Scientist: The target is a peptidoglycan-binding protein from Pseudonocardiaceae: MFAGVAGASASADGSASDPVSNVAPAGSVQAMAKMSHSAAKAELDAAGIGISSSGGCSDRQTPTCTSLEQVNSASIAGAKTLKSASGCGLTVTGGTEVGHASGTYSHYNGYKLDFSMSSCLTNYITGNFTSIGGSKWEAPSGNVYFNESNHWDVTFYNSGS

The starting design is a 63-residue minibinder: GPTAQERADFANGLEELGYTALWLARQVRAGNANDPAVKLWLRKHAEDRREFAERQRRFIAKL

Computed backbone of the complex, before any changes:
């Protein structure tokens, strides 16, 4: 099996060293509203978006958990828009838990969600968004989709997809 | 000096490294050091600390 966990988790997050991930588009005020894990999960459940954790847990302080604690409301709204616009099955596999690259627009700060790789999602992203190099695509919203081999790392600056 | 955002980002980076280190310590004490996933996290954590050290030096220089 391709060891995408290591490659995806370690360097591909595009944190402080990635100029695109450090630039917020206009209107990022909504991105500052923080949600509890339970509230964010309820919204994902209602939208039919799955959540998966290799550790079977949601503790933000454990790197193998998938936590939505302190996630920005814009990130959850963006995930819901992505679900409806793409028509794909979506499963969140990374949220606000530790173990990701640090930075202003990081997982820990609530800006990023990881989604399971699927051909549906890959075809949607690469067919509709603009390649900006480095295995990244930019949506019209300004959100950035990073192909980390075994998952898509998405930075939600805004509620759109 | 560093901006409010730079201070918050630096503090969050310290927190992330700290929580990951504590989790790894628990894994090692529990006898899980040879678990392939734990080995992977041990290596990643070493890389993250090395990268963060440069970010820490830059932060200190702004004080």
């Amino acid at each position: 099996m391709f060891a995408g966990v290591a490659g995806a988790s370690a360097s591909a997050d595009g944190s402080a060293s990635d100029p695109v991930s450090n630039v917020a588009p206009a209107g990022s005020v909504q991105a500052m509203a923080k949600m509890s894990h339970s509230a964010a999960k309820a919204e994902l459940d209602a939208a039919g978006i799955g959540i998966s954790s290799s550790g079977g847990c949601s503790d933000r302080q454990t790197p193998t958990c998938t936590s939505l604690e302190q996630v920005n409301s814009a990130s959850i709204a963006g995930a819901k828009t992505l679900k409806s616009a793409s028509g794909c099955g979506l499963t969140v596999t990374g949220g606000t838990e530790v173990g990701h690259a640090s930075g202003t627009y990081s997982h820990y700060n609530g800006y990023k969600l990881d989604f399971s790789m699927s051909s549906c999602l890959t075809n949607y992203i690469t067919g509709n968004f603009t390649s900006i190099g480095g295995s990244k695509w930019e949506a019209p919203s300004g959100n950035v989709y990073f192909n980390e081999s075994n998952h898509w790392d998405v930075t939600f600056y805004n509620s759109g997809s | 000096g560093p901006t409010a955002q730079e201070r918050a980002d630096f503090a969050n980076g310290l927190e992330e490294l700290g929580y990951t280190a504590l989790w790894l310590a628990r894994q090692v004490r529990a006898g899980n050091a040879n678990d392939p996933a734990v080995k992977l996290w041990l290596r990643k954590h070493a890389e993250d600390r090395r990268e963060f050290a440069e970010r820490q030096r830059r932060f200190i220089a702004k004080l």

How does it sit on the target?

Colleague: The structures and binding changes here are all computed predictions, not measurements. On binder helix 1, Q5, D9, N12, E15 and E16 face the target's V98, S102, T104, Y108 and N109, while binder Y19 and W23 reach the target's Q61 to T64 loop. Binder helix 2 adds W41, K44 and R55. The target site is mostly loops, with Y108 and N109 in a helix.

Scientist: Binder Q5 rests against target T104. Does Q5Y hurt binding?

Colleague: Yes, it hurts predicted binding badly. The variant has no reliable pose, perhaps because an aromatic ring is too bulky beside that loop.

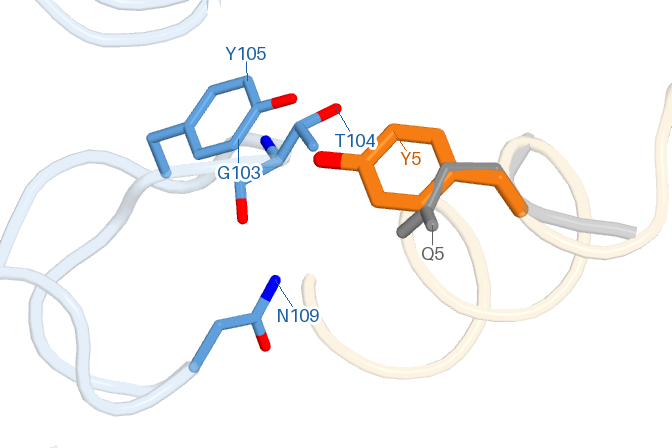
Q5Y overlaid on the earlier pose near target T104 and Y105, with the old side chain gray, the new one orange and target residues blue. Throughout, dashed lines are the polar contacts of just the one model drawn; the text goes by what most predictions agree on, which may be fewer bonds.

Scientist: Binder E15 lies against target Y108 and hydrogen-bonds to it. Is E15L predicted to improve on the working design?

Colleague: No, it is a large step backward, and the binder cannot be placed with confidence. Leucine offers a hydrophobic surface but cannot accept a hydrogen bond, which may be what the tyrosine needs.

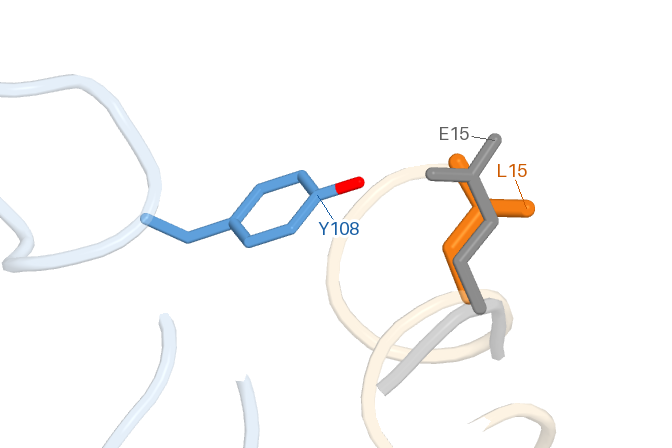
E15L beside target Y108.

Scientist: On binder helix 2, K44 touches target A10 and hydrogen-bonds to the backbone of target G99. How would you describe the impact of K44Q?

Colleague: Negative, by prediction. Q44 makes no lasting contact and the binder shifts. The shorter, neutral glutamine probably lacks lysine's reach.

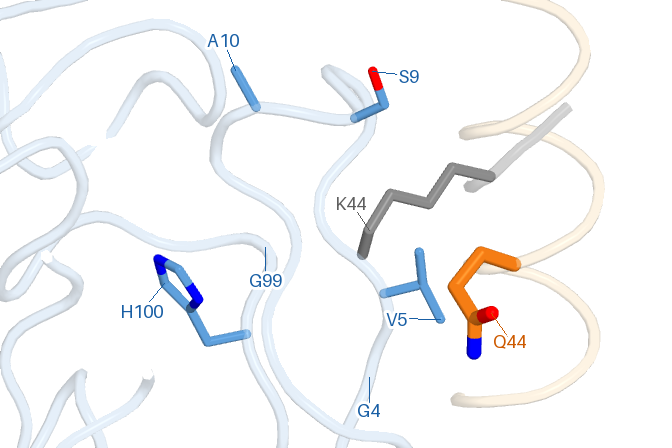
K44Q near target A10, G99 and H100.

Scientist: Binder D9 sits against target T104 and hydrogen-bonds to it and to N109. Tell me whether D9N gains or loses affinity.

Colleague: It loses predicted affinity. N9 only rests against target N109, and the pose moves: binder W23 leaves target T62 and T64, and binder K44 loses its bond to target G99. Swapping an acceptor oxygen for a donor group seems to loosen an anchor for the whole binder.

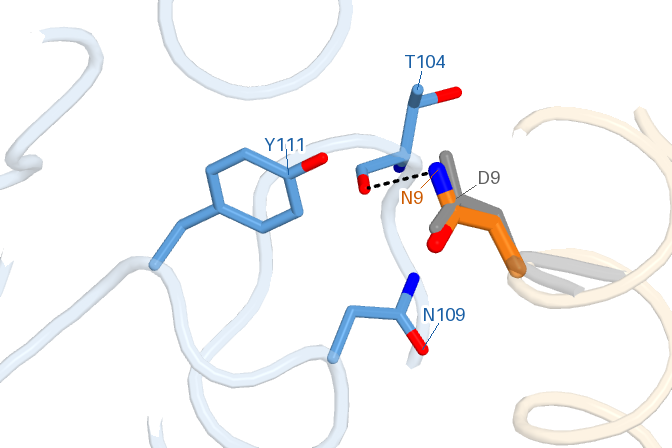
D9N near target T104, N109 and Y111, with the old binder overlaid on the new pose.

Scientist: Q5R/E15K replaces the glutamine by target T104 and the glutamate bonded to target Y108. Is binding stronger or weaker?

Colleague: Much weaker, as modelled, with no dependable pose. Reversing the charge at 15 is a plausible cause, but the mutations come together, so neither can take the blame alone.

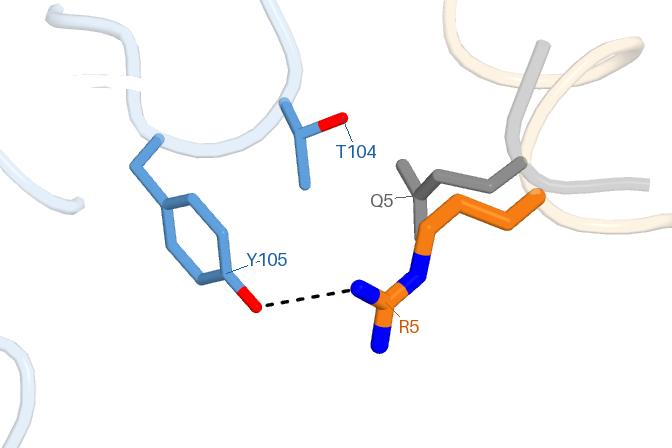
Q5R beside target T104 and Y105.

Scientist: Binder E16 lies against target V98, S102 and Y108, and binder W23 covers target T62, P63 and T64. Is E16S/W23M harmful or helpful?

Colleague: Very harmful, the prediction suggests. No convincing bound arrangement emerges. Both side chains shrink, so lost packing at either site could be responsible.

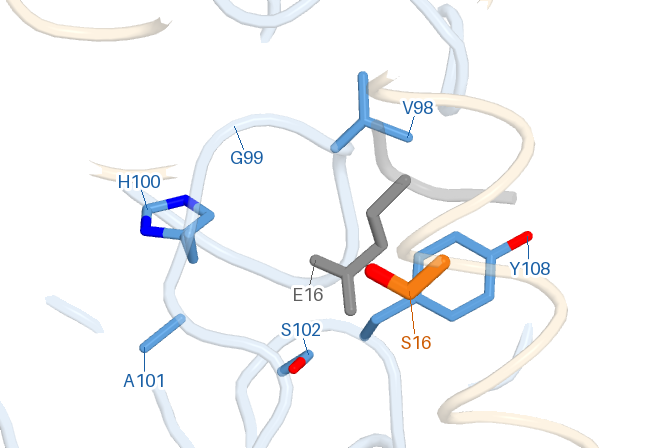
E16S among target V98, S102 and Y108.

Scientist: Binder N12 touches target Y108 and hydrogen-bonds to N109, while E47 on binder helix 2 has no stable contact. Does N12D/E47Q hurt binding?

Colleague: No, predicted binding is essentially unchanged. D12 still touches target Y108, and binder Q47 stays free. Binder positions 9 and 12 both lose their bonds to target N109, and the contacts don't explain why that costs so little. The variant is not kept.

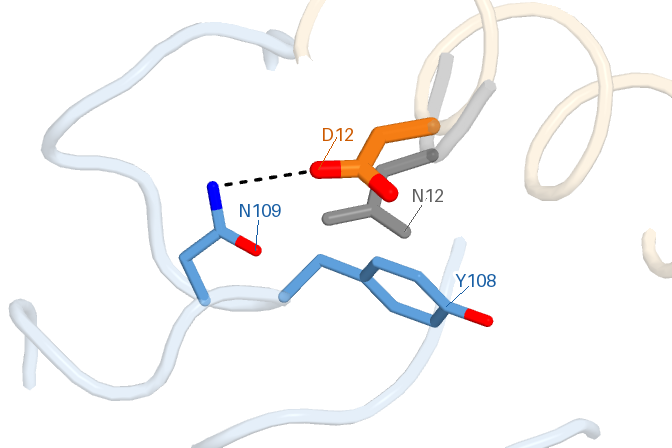
N12D beside target Y108 and N109.

Scientist: E47S changes only that uninvolved binder glutamate. Is it predicted to be an improvement?

Colleague: No, roughly equal. Serine doesn't engage the target either, which probably explains the tolerance. The starting sequence remains the working design.

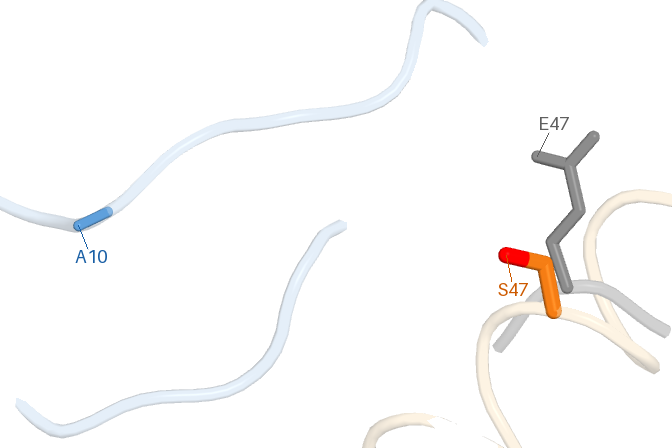
E47S with target A10.

Scientist: E16Y replaces the binder glutamate that touches target V98, S102 and Y108. How would you describe its impact on binding?

Colleague: Strongly negative, as computed, and the binder's placement becomes uncertain. A large, rigid ring may not fit so close to that loop.

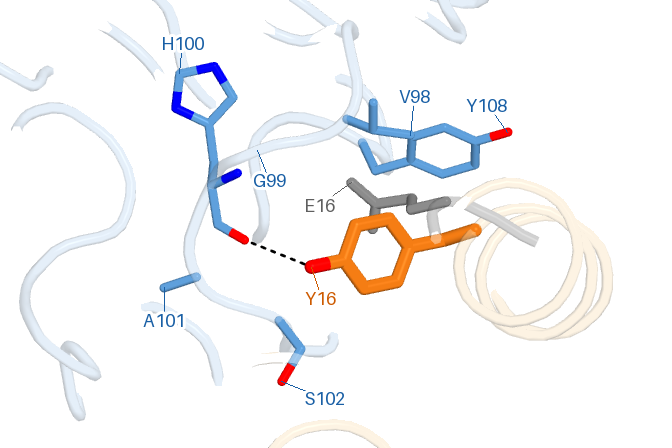
E16Y among target V98, S102 and Y108.

Scientist: Neither A37 nor D48, both on binder helix 2, holds a contact with the target. Does A37P/D48R gain or lose affinity?

Colleague: It gains predicted affinity and becomes the working design. R48 hydrogen-bonds to the backbone of target G99 and H100 and lies against H100 and A101, although binder K44 gives up its bond to G99. Binder P37 just grazes target T64. Arginine's length and donor groups plausibly suit exposed loop carbonyls, but this variant alone cannot divide the credit.

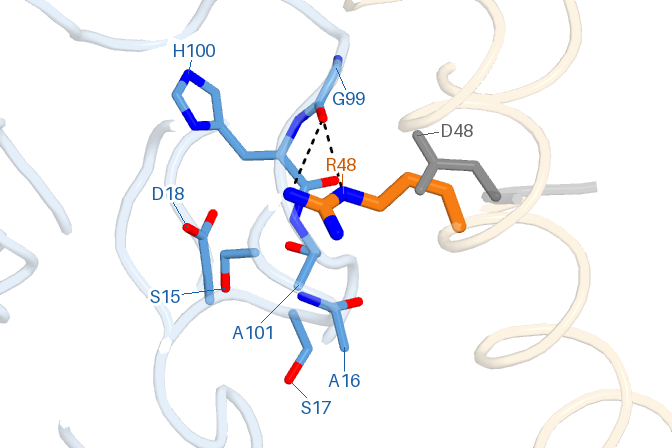
D48R beside target G99, H100 and A101.

Scientist: In the A37P/D48R working design, E15 still hydrogen-bonds to target Y108. Does E15M bind more strongly or more weakly?

Colleague: Far more weakly, by prediction. M15 only brushes Y108. As with leucine, a nonpolar side chain seems a poor substitute for a hydrogen-bond acceptor.

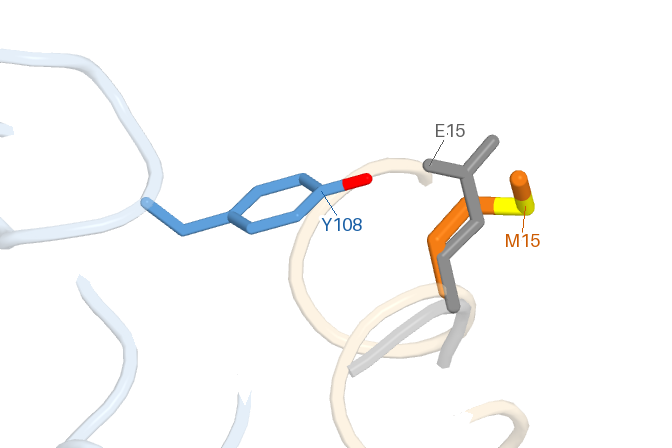
E15M beside target Y108.

Scientist: G13A/E15N changes that same glutamate and a helix 1 glycine that skims target S102. Harmful or helpful?

Colleague: Harmful, as computed. A13 still skims S102, while N15 rests on target Y108 without a hydrogen bond. Asparagine may be too short, though the alanine could also contribute.

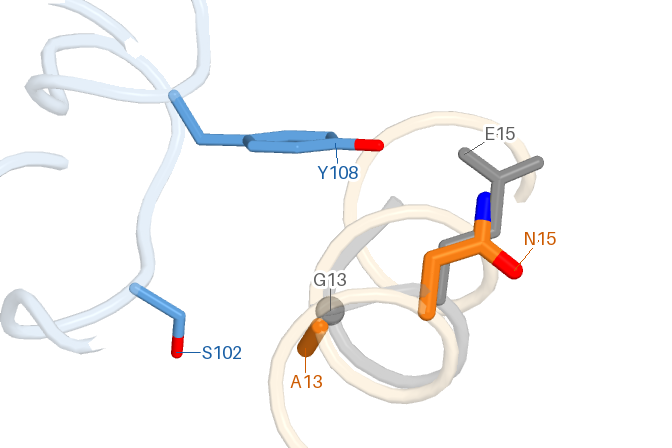
G13A/E15N near target S102 and Y108.

Scientist: On binder helix 2, E51 lightly touches target A16 and A101. Does E51R hurt binding?

Colleague: Yes, predicted binding falls sharply. R51 only grazes target S15, A16 and S17, the pose shifts, and binder R48 trades its packing against target A101 for G99. A positive charge one helical turn from R48 may push it out of place.

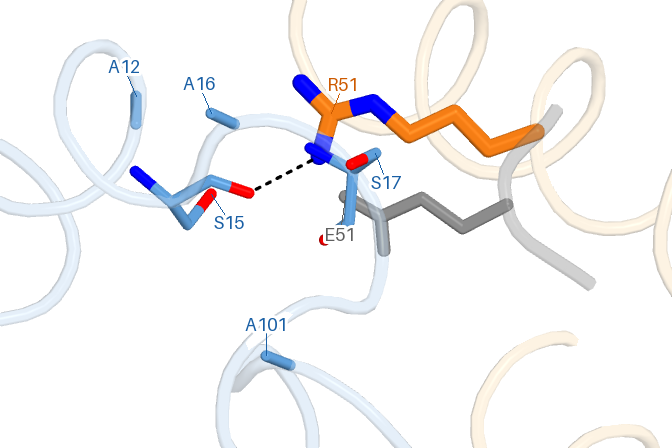
E51R near target S15, A16, S17 and A101.

Scientist: E15Q keeps the length of the binder residue bonded to target Y108 but removes its charge. Is it predicted to improve on the working design?

Colleague: No, it is a step backward. Q15 both touches Y108 and hydrogen-bonds to it, so the contacts don't explain the loss. A charged carboxylate may simply be the better acceptor.

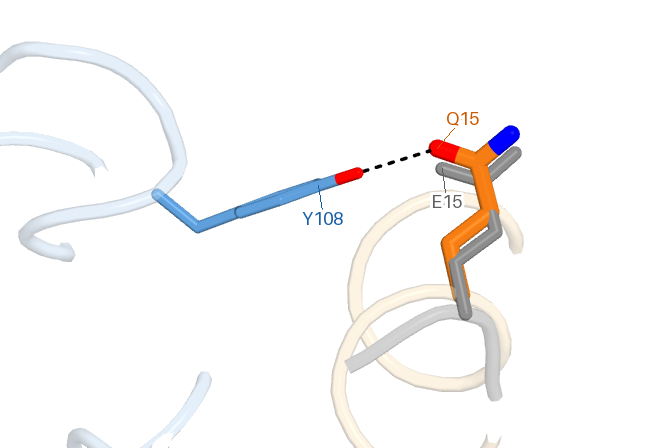
E15Q beside target Y108.

Scientist: Binder R48 bonds to the backbone of target G99 and H100 and lies against H100 and A101. How would you describe the impact of R48Q?

Colleague: It is expected to be negative. Q48 keeps the backbone bonds but loses the packing. With P37 unchanged, this suggests that arginine itself contributes, through its longer side chain or its charge.

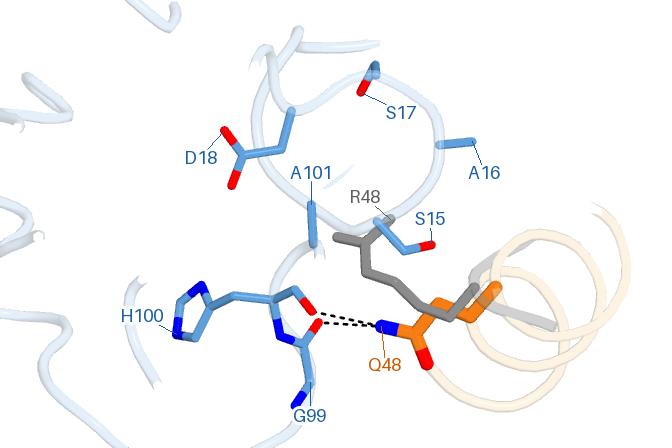
R48Q beside target G99, H100 and A101.

Scientist: Binder E16 still rests against target V98, S102 and Y108. Tell me whether E16N gains or loses affinity.

Colleague: It gains predicted affinity and joins the working design. N16 stays against target V98 and hydrogen-bonds to S102 and the backbone of G99 and H100. Binder T20 also gains a bond to the G99 backbone, while binder R55 loses its bond to S102. A short amide that both donates and accepts seems to match this loop better than glutamate.

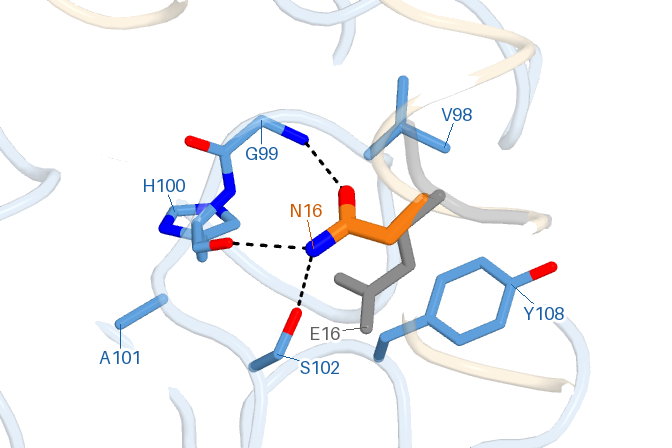
E16N among target V98, G99, H100 and S102.

Scientist: N16M/W41L replaces that loop-bonded asparagine and the helix 2 tryptophan lying on target P63 and G99. Stronger or weaker?

Colleague: Much weaker, as modelled. M16 touches target V98, H100, S102 and Y108 without hydrogen bonds, binder L41 keeps only target P63, and binder T20 loses its bond to G99. Lost polar bonds and the missing aromatic surface could both matter.

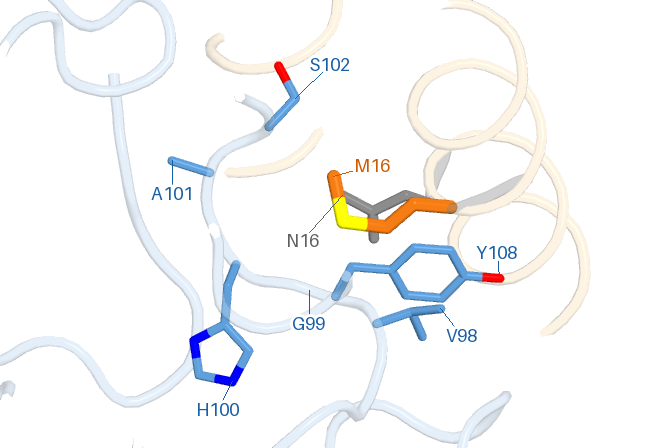
N16M among target V98, H100, S102 and Y108.

Scientist: N16R alone replaces the binder asparagine bonded to target G99, H100 and S102. Is it harmful or helpful?

Colleague: Very harmful, by prediction, leaving no trustworthy pose. Arginine can donate hydrogen bonds but is probably too long for this spot.

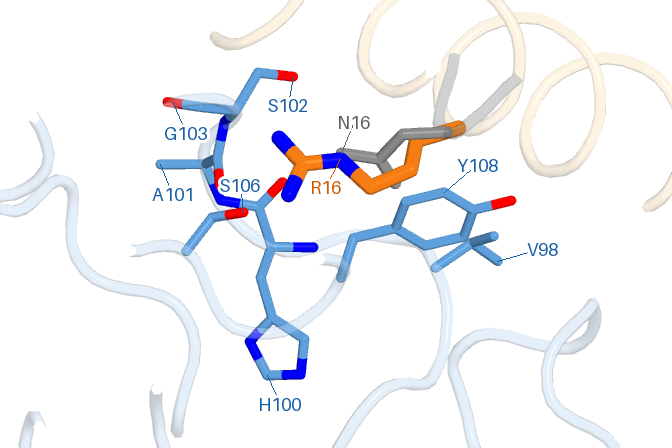
N16R overlaid on the earlier pose near target V98, H100, S102 and Y108.

Scientist: Which design is best overall?

Colleague: The one carrying E16N/A37P/D48R, predicted to bind far better than the start, with a confidently modelled interface: GPTAQERADFANGLENLGYTALWLARQVRAGNANDPPVKLWLRKHAERRREFAERQRRFIAKL

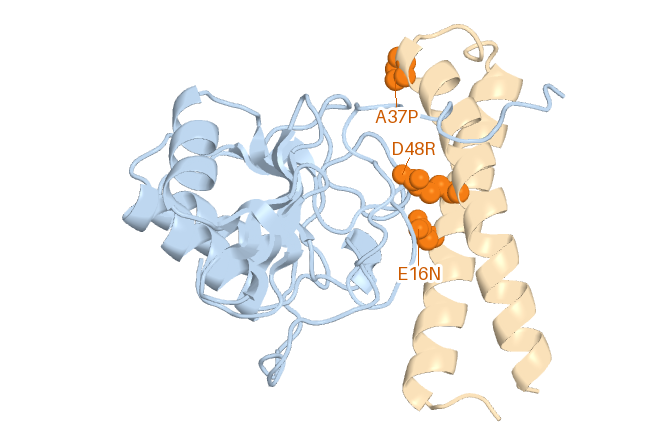
The final complex, with the target pale blue, the binder pale orange and the E16N/A37P/D48R side chains as orange spheres.

Scientist: So what does this target want from a binder?

Colleague: The predictions favor hydrogen bonds to the target's G99 to S102 loop, especially its backbone, from a compact asparagine at binder position 16 and a long arginine at 48, supported by T20. They also favor carboxylates on helix 1: D9 for target T104 and N109, and E15 for target Y108.

In the final model, binder aromatics Y19, W23 and W41 cover the target's Q61 to T64 loop, V98 and G99, though none is tested alone. Binder K44 bonds to the backbone of target D13, and binder F52 and R55 meet target S102. Binder position 47 looks tolerant, and 12 appears to accept aspartate.

The predictions argue against nonpolar residues at 15, neutral amides at 9 or 15, bulky side chains at 16, tyrosine at 5, glutamine at 44 or 48, and arginine at 51.